Biochemist: The target is a type II toxin-antitoxin system HicB family antitoxin.

Target sequence: MVDQYSIRIHIEEVENGQYLATSDEIPGLIAQGRTIEEAMEIAHDVARRLLESYKEHGDPLPDGLRRAKPGIDLDIAVTA

Starting nanobody, numbered sequentially: QVQLQESGGGLVQAGGSLRLSCAASGTISSFVAAGWYRQAPGKEREFVATITSSGRTNYADSVKGRFTISRDNAKNTVYLQMNSLKPEDTAVYYCAVADSDGTYDFLEYSYWGQGTQVTVSS

Folding the sequences together gives this model.
């Protein structure tokens, strides 16, 4: 059984119209993409790798980390 | 091309303070994020602090309340004020910046400095 966590991502537009993702809940998460969707995808991958590293090394998880709820509502960005 | 040079490291007793500087040279008209990382002997490089172009800051849990990251855009310089230092803070500290071009994660910053040694004695 894998543990699932919910993390909050902050995405802001930066120069050249790209997007930067950060998270107060996983300090050190930084991801940049050409669209909001790409930034979210990269941020998700970075978060997964960080959490796997914590488990592999026996490090404590970040204090603000929350387990995922059974149901969630999401807004998604769509490029057309 | 951007070059980063860290300074301000040294030997300090526990409880003391140091201020690290990271001066950027070359064409760095705008970076989207800058950060400090550290590596102790025999350990992997670890995140310390980051600041974004909008001024958002984030810190590793181990340094919150003791370290402060800041930037001076006029001087193209990023700082790390380190207070209440502990022997566990002993490491080589690296500055890194990400520009607005490309795709990045926290391990693939565009430019990295060469590092400055910080040694905290008990």
């Amino acid at each position: 059984m894998v543990d699932q966590y919910s993390i909050r991502i902050h995405i802001e537009e930066v120069e050249n119209g790209q997007y930067l993702a950060t998270s107060d809940e996983i300090p050190g998460l930084i991801a940049q993409g050409r669209t909001i969707e790409e930034a979210m995808e990269i941020a998700h991958d970075v978060a997964r790798r960080l959490l796997e590293s914590y488990k592999e090394h026996g490090d404590p998880l970040p204090d603000g980390l929350r387990r995922a709820k059974p149901g969630i509502d999401l807004d998604i960005a769509v490029t057309a | 091309q951007v070059q980063l040079q860290e300074s301000g490291g040294g030997l300090v007793q526990a409880g003391g303070s140091l201020r690290l500087s990271c001066a950027a040279s070359g064409t760095i008209s705008s970076f989207v994020a800058a950060g400090w990382y550290r590596q102790a002997p025999g350990k992997e490089r670890e995140f310390v602090a980051t600041i974004t172009s909008s001024g958002r800051t984030n810190y590793a849990d181990s340094v919150k309340g003791r370290f402060t990251i800041s930037r001076d855009n006029a001087k193209n310089t990023v700082y790390l004020q380190m207070n209440s230092l502990k022997p566990e803070d002993t490491a080589v500290y690296y500055c890194a910046v990400a520009d607005s071009d490309g795709t990045y994660d926290f391990l693939e910053y565009s430019y990295w400095g060469q590092g400055t040694q910080v040694t905290v004695s008990s």

All structures and binding effects here come from computation rather than measurement. What does the first step, D101T in CDR3, do?

Structural biologist: Predicted binding is about the same. Binder D101 only grazes the target's Q18 and Q32, and threonine grazes just Q32, so the charge seems to contribute little. The starting design remains the template, the best so far, on which each replacement is made.

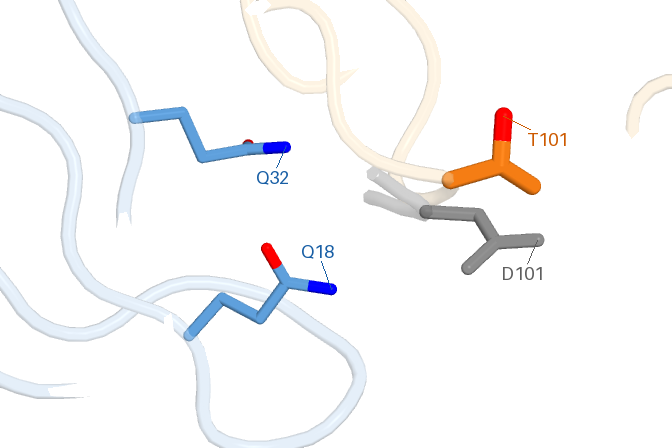
Close-up of D101T, with the old side chain in gray, the new one in orange and target Q18 and Q32 in blue. Here and below, any dashes link polar atoms that lie close in one sampled model; the text goes by what most predictions agree on, which may be fewer bonds.

Biochemist: What about G102R, next door?

Structural biologist: It is level by the score, so the template stays. The glycine backbone hydrogen-bonds to target Q32, whereas arginine merely brushes Q18 and Q32. Binder L107 gains contact with target V46, which may offset the lost bond.

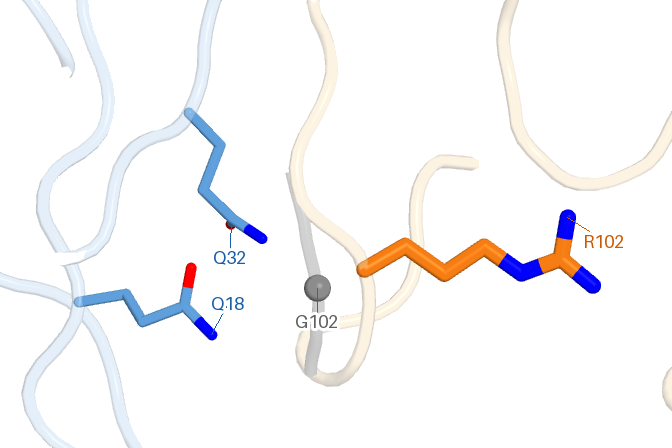
G102R with target Q18 and Q32.

Biochemist: And S100G, in the same loop?

Structural biologist: Predicted binding hardly moves, and the serine stays. It rests against target E15, hydrogen-bonds to N16, and bonds through its backbone to Q18 and Q32. Glycine makes only a backbone bond to N16. Binder S30 also loses its bond to target E15, while binder T52 gains one to target E12. This polar network appears able to rearrange at little cost.

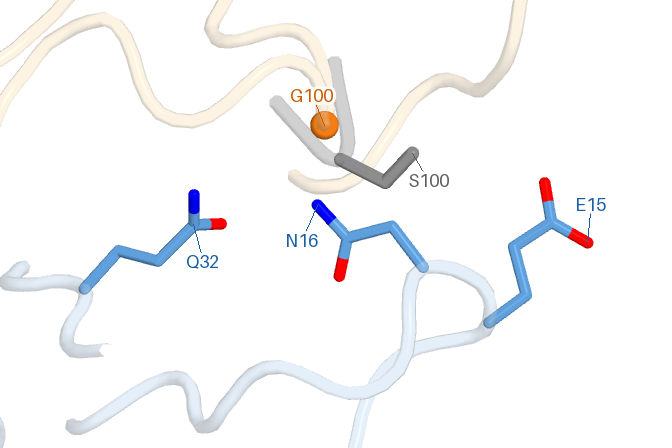
S100G with target E15, N16 and Q32.

Biochemist: How does Y59V in CDR2 fare?

Structural biologist: It ties with the template and is dropped. Tyrosine and valine both just skim target P27, so the ring probably adds little to the interface.

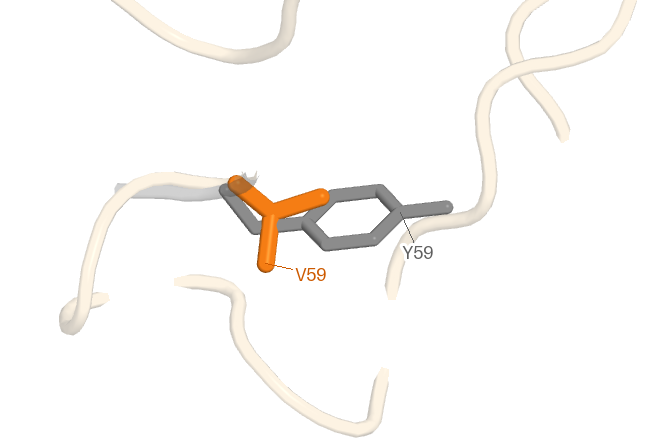
Y59V, with no target residue near enough to draw.

Biochemist: What happens with R56F, also in CDR2?

Structural biologist: That design is inferior by the score, and the arginine is retained. R56 lies against target H10 and forms a salt bridge with D24. Phenylalanine cannot pair with a carboxylate, which plausibly explains the loss. The variant cannot be placed reliably on the target, though, so its contacts are unknown.

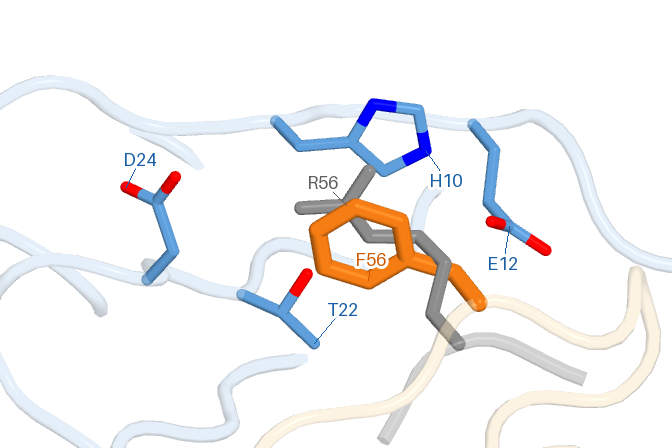
R56F with target H10, E12, T22 and D24.

Biochemist: What does removing a hydroxyl with Y109F in CDR3 do?

Structural biologist: It makes no real difference to predicted binding. The tyrosine sits against target I30, and phenylalanine touches it more lightly. The hydroxyl seems dispensable in this template, which stays as it is.

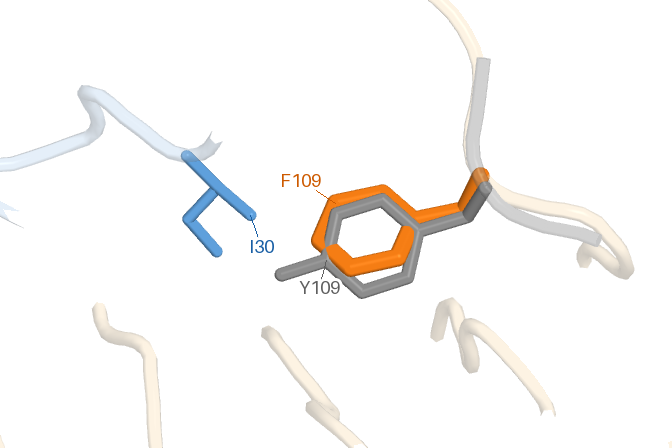
Y109F with target I30.

Biochemist: And D99S, early in CDR3?

Structural biologist: The score rates it alike, so it is left behind. Both side chains are at the fringe of target Q32. Binder S100 loses its backbone bond to target Q18, and binder T50 its contact with target I30, without evident penalty.

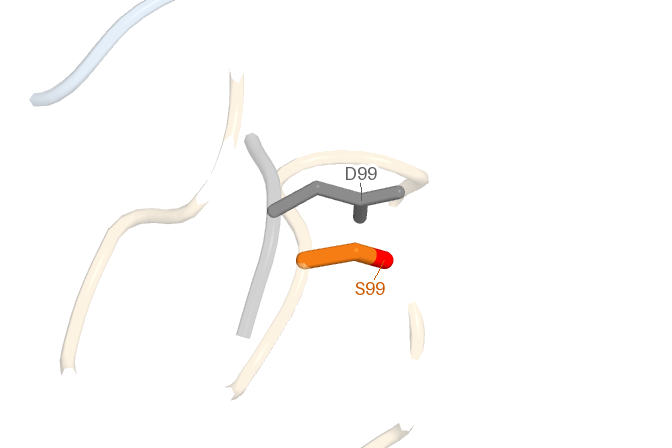
D99S, with no target residue within drawing range.

Biochemist: Turning to CDR1, what comes of I28L?

Structural biologist: Predicted binding is essentially unchanged, as is the template. Neither isomer keeps a consistent contact with the target, so moving the branch point has little to act on.

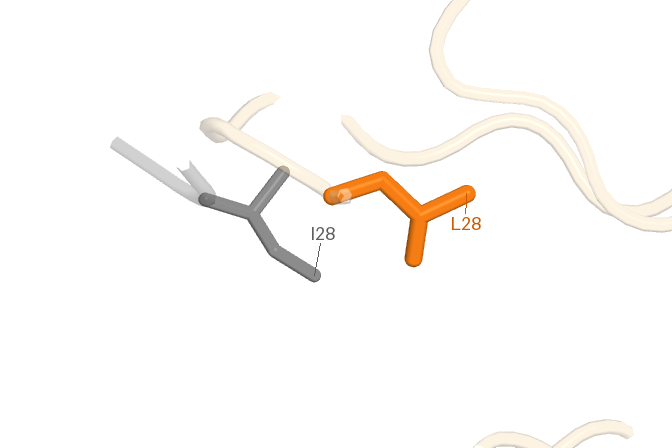
I28L, shown without target residues because none is close enough.

Biochemist: What about adding a charge with S30D?

Structural biologist: The two designs are comparable by the score, and we keep the serine. Its hydrogen bond to target E15 gives way to two negative charges near each other. That would normally be unfavorable, but perhaps water screens them, or a new bond from binder T52 to target E12 compensates.

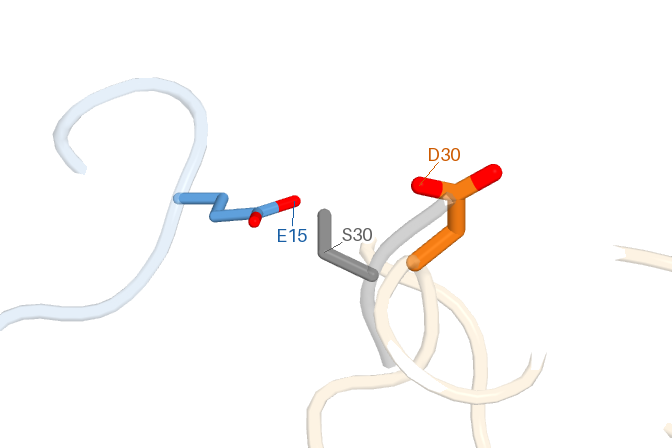
S30D with target E15.

Biochemist: Back in CDR3, how does Y104G fare?

Structural biologist: Predicted binding is much stronger, and this becomes the template. The tyrosine makes only glancing contacts with target I30, A31, Q32 and I42. Glycine instead forms a backbone-to-backbone hydrogen bond with Q32, and binder G102 gains a backbone bond to target Q18. Binder D61 loses its bond to the backbone of target D63.

Biochemist: Why would removing a side chain help?

Structural biologist: Target Q32 lies in a strand, whose backbone can pair with a loop that comes close enough. My inference is that the bulky ring holds CDR3 away while contributing little itself. Glycine takes up minimal room and can adopt backbone angles that other residues resist.

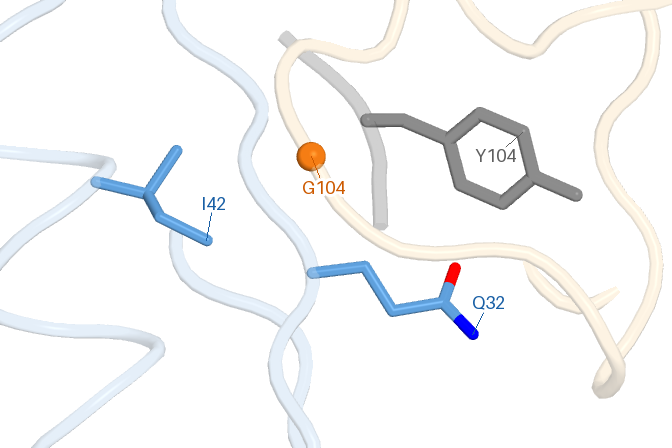
Y104G with target Q32 and I42.

Biochemist: On that template, what does S29N in CDR1 do?

Structural biologist: Predicted binding holds steady, so it is not adopted. Serine has no lasting contact, and asparagine only just reaches target E15. Binder S30 also settles against E15, to no clear benefit.

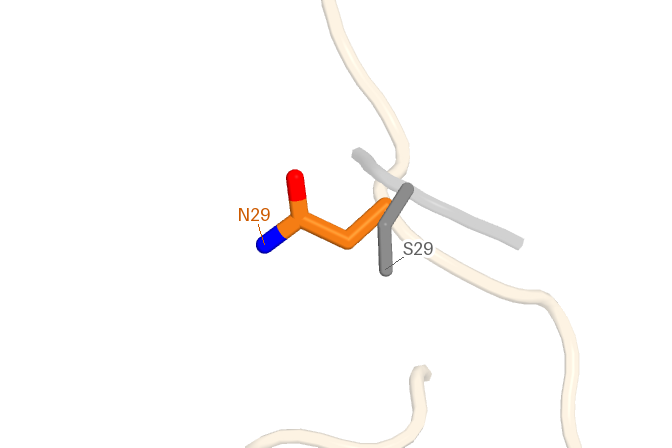
S29N, with no target residue near enough to show.

Biochemist: And L107R in CDR3?

Structural biologist: It is superior by the score and joins Y104G in the template. Leucine has no regular partner, while arginine reaches L50 in the target's helix, presumably using its long aliphatic stem. It also comes near target R49, a pairing of positive charges that should oppose it. In the binder's framework, E44 regains contact with target H57 and D61 regains its bond to the D63 backbone. The gain may therefore reflect overall seating as well as the local contact.

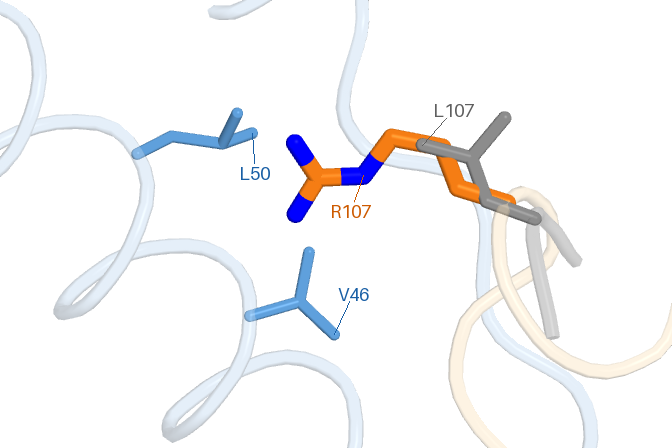
L107R with target V46 and L50.

Biochemist: What does S29N do with that arginine present?

Structural biologist: Once more the score is about even, and the template stands. This time neither serine nor asparagine holds a target contact. Binder S30 leans on target E15 and binder D99 adds a backbone bond to target Q32, but position 29 itself looks peripheral.

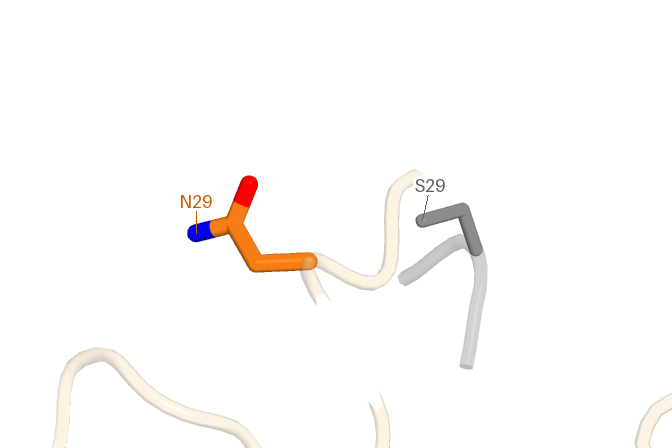
S29N with the old binder laid onto the new pose and no target residue close enough to draw.

Biochemist: How about T50S in CDR2?

Structural biologist: Predicted binding is stronger, so the template takes this replacement too. Threonine rests against target I30, whereas serine, lacking the methyl group, scarcely meets it. The contacts do not explain the gain. Relief of crowding is possible, but that is conjecture.

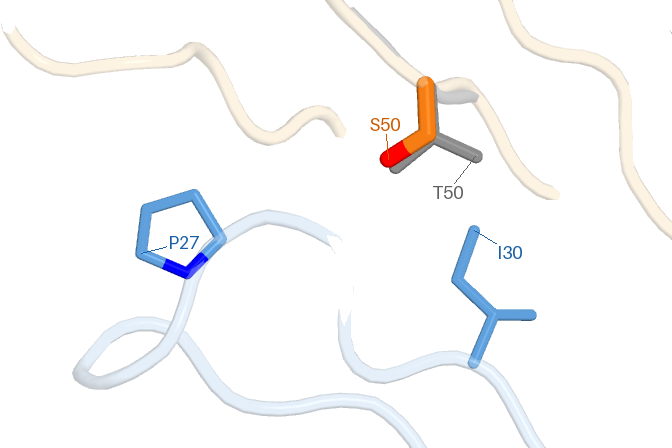
T50S with target P27 and I30.

Biochemist: What comes of D105Y in CDR3?

Structural biologist: By the score it is far inferior, and the aspartate stays. D105 lies against V46 and forms a salt bridge with R49, both in the target's helix. Tyrosine gives up both and contacts target I42 instead. The loop appears to shift, since binder F106 now meets target L20 and A31 and pairs with the Q32 backbone. Binder N58 also loses its bond to target D24, and binder S100 its packing against target E15 and N16.

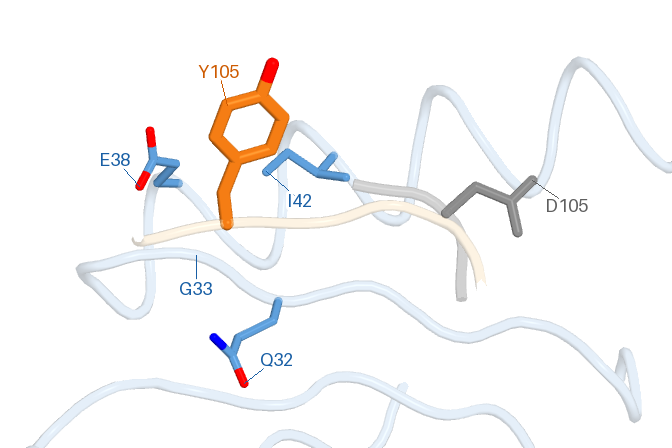
D105Y with target Q32, G33, E38 and I42, the old binder laid onto the new pose.

Biochemist: And a small polar residue there, D105S?

Structural biologist: Predicted binding is again much weaker, so the template is unchanged. Serine loses the same helix contacts and only brushes target Q18, Q32, G33, E38 and I42. Binder F106 again moves to target L20 and Q32, while binder S100 and G102 lose their backbone bonds to target Q18. Since a large and a small neutral residue both do poorly, bulk is an unlikely explanation. The salt bridge to R49 probably holds the loop in register.

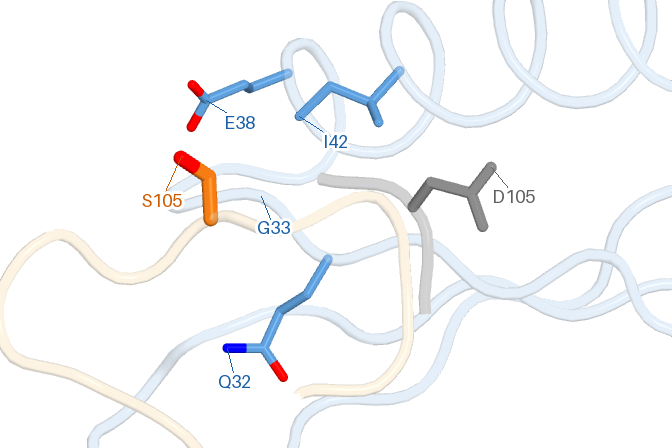
D105S with target Q32, G33, E38 and I42, the old binder superimposed on the new pose.

Biochemist: What does adding a hydroxyl with F106Y do?

Structural biologist: The result is far inferior by the score and is not kept. Phenylalanine nestles against target I30 and pairs with it backbone to backbone. Tyrosine sustains no target contact, and binder G102 loses its bond to target Q18. A likely reading is that this hydrophobic spot has neither room nor a partner for the hydroxyl, so the loop is displaced.

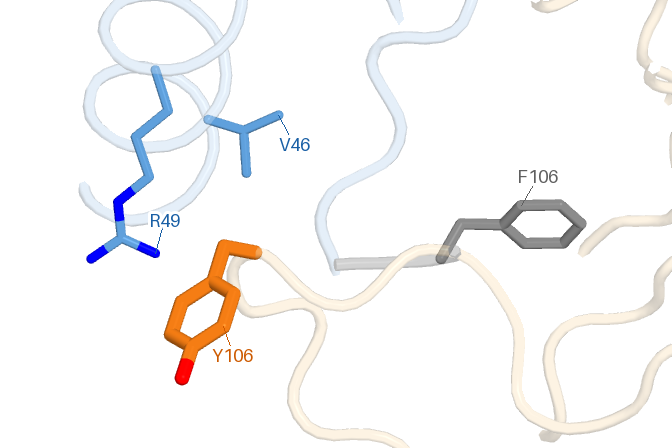
F106Y with target V46 and R49, the old binder laid onto the new pose.

Biochemist: Which design is best overall?

Structural biologist: The one carrying Y104G+L107R+T50S. Its predicted binding is much stronger than the starting design's, though confidence in the modelled interface is only moderate.

Final sequence: QVQLQESGGGLVQAGGSLRLSCAASGTISSFVAAGWYRQAPGKEREFVASITSSGRTNYADSVKGRFTISRDNAKNTVYLQMNSLKPEDTAVYYCAVADSDGTGDFREYSYWGQGTQVTVSS

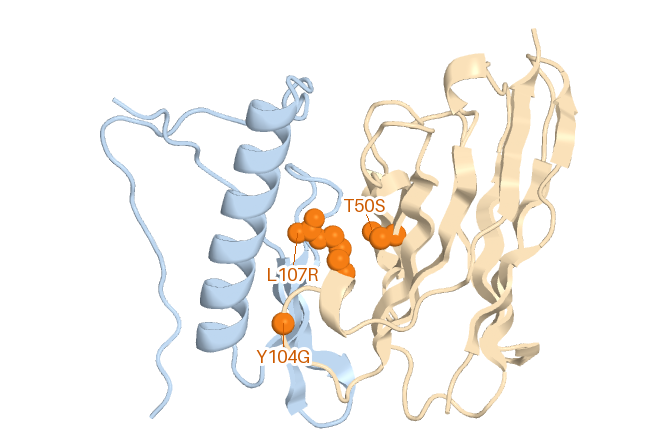
The whole final complex, with the target in pale blue, the binder in pale orange and side chains that differ from the start as orange spheres.

Biochemist: So what does this target want from a binder?

Structural biologist: The predictions favor a CDR3 that lies close along the target's I30 to Q32 strand, with glycine at binder position 104 for backbone pairing and phenylalanine at 106 against I30. They favor aspartate at 105 facing target R49, which also pairs with binder E108 in the final model, and arginine at 56 facing target D24. Arginine is preferred to leucine at 107, and serine to threonine at 50, for less certain reasons.

Binder positions 28 to 30, 59, 99 to 102 and 109 tolerate the replacements tried, without gain. The predictions argue against a bulky ring at 104, a hydroxyl on the ring at 106, and neutral replacements that break the salt bridges at 56 or 105.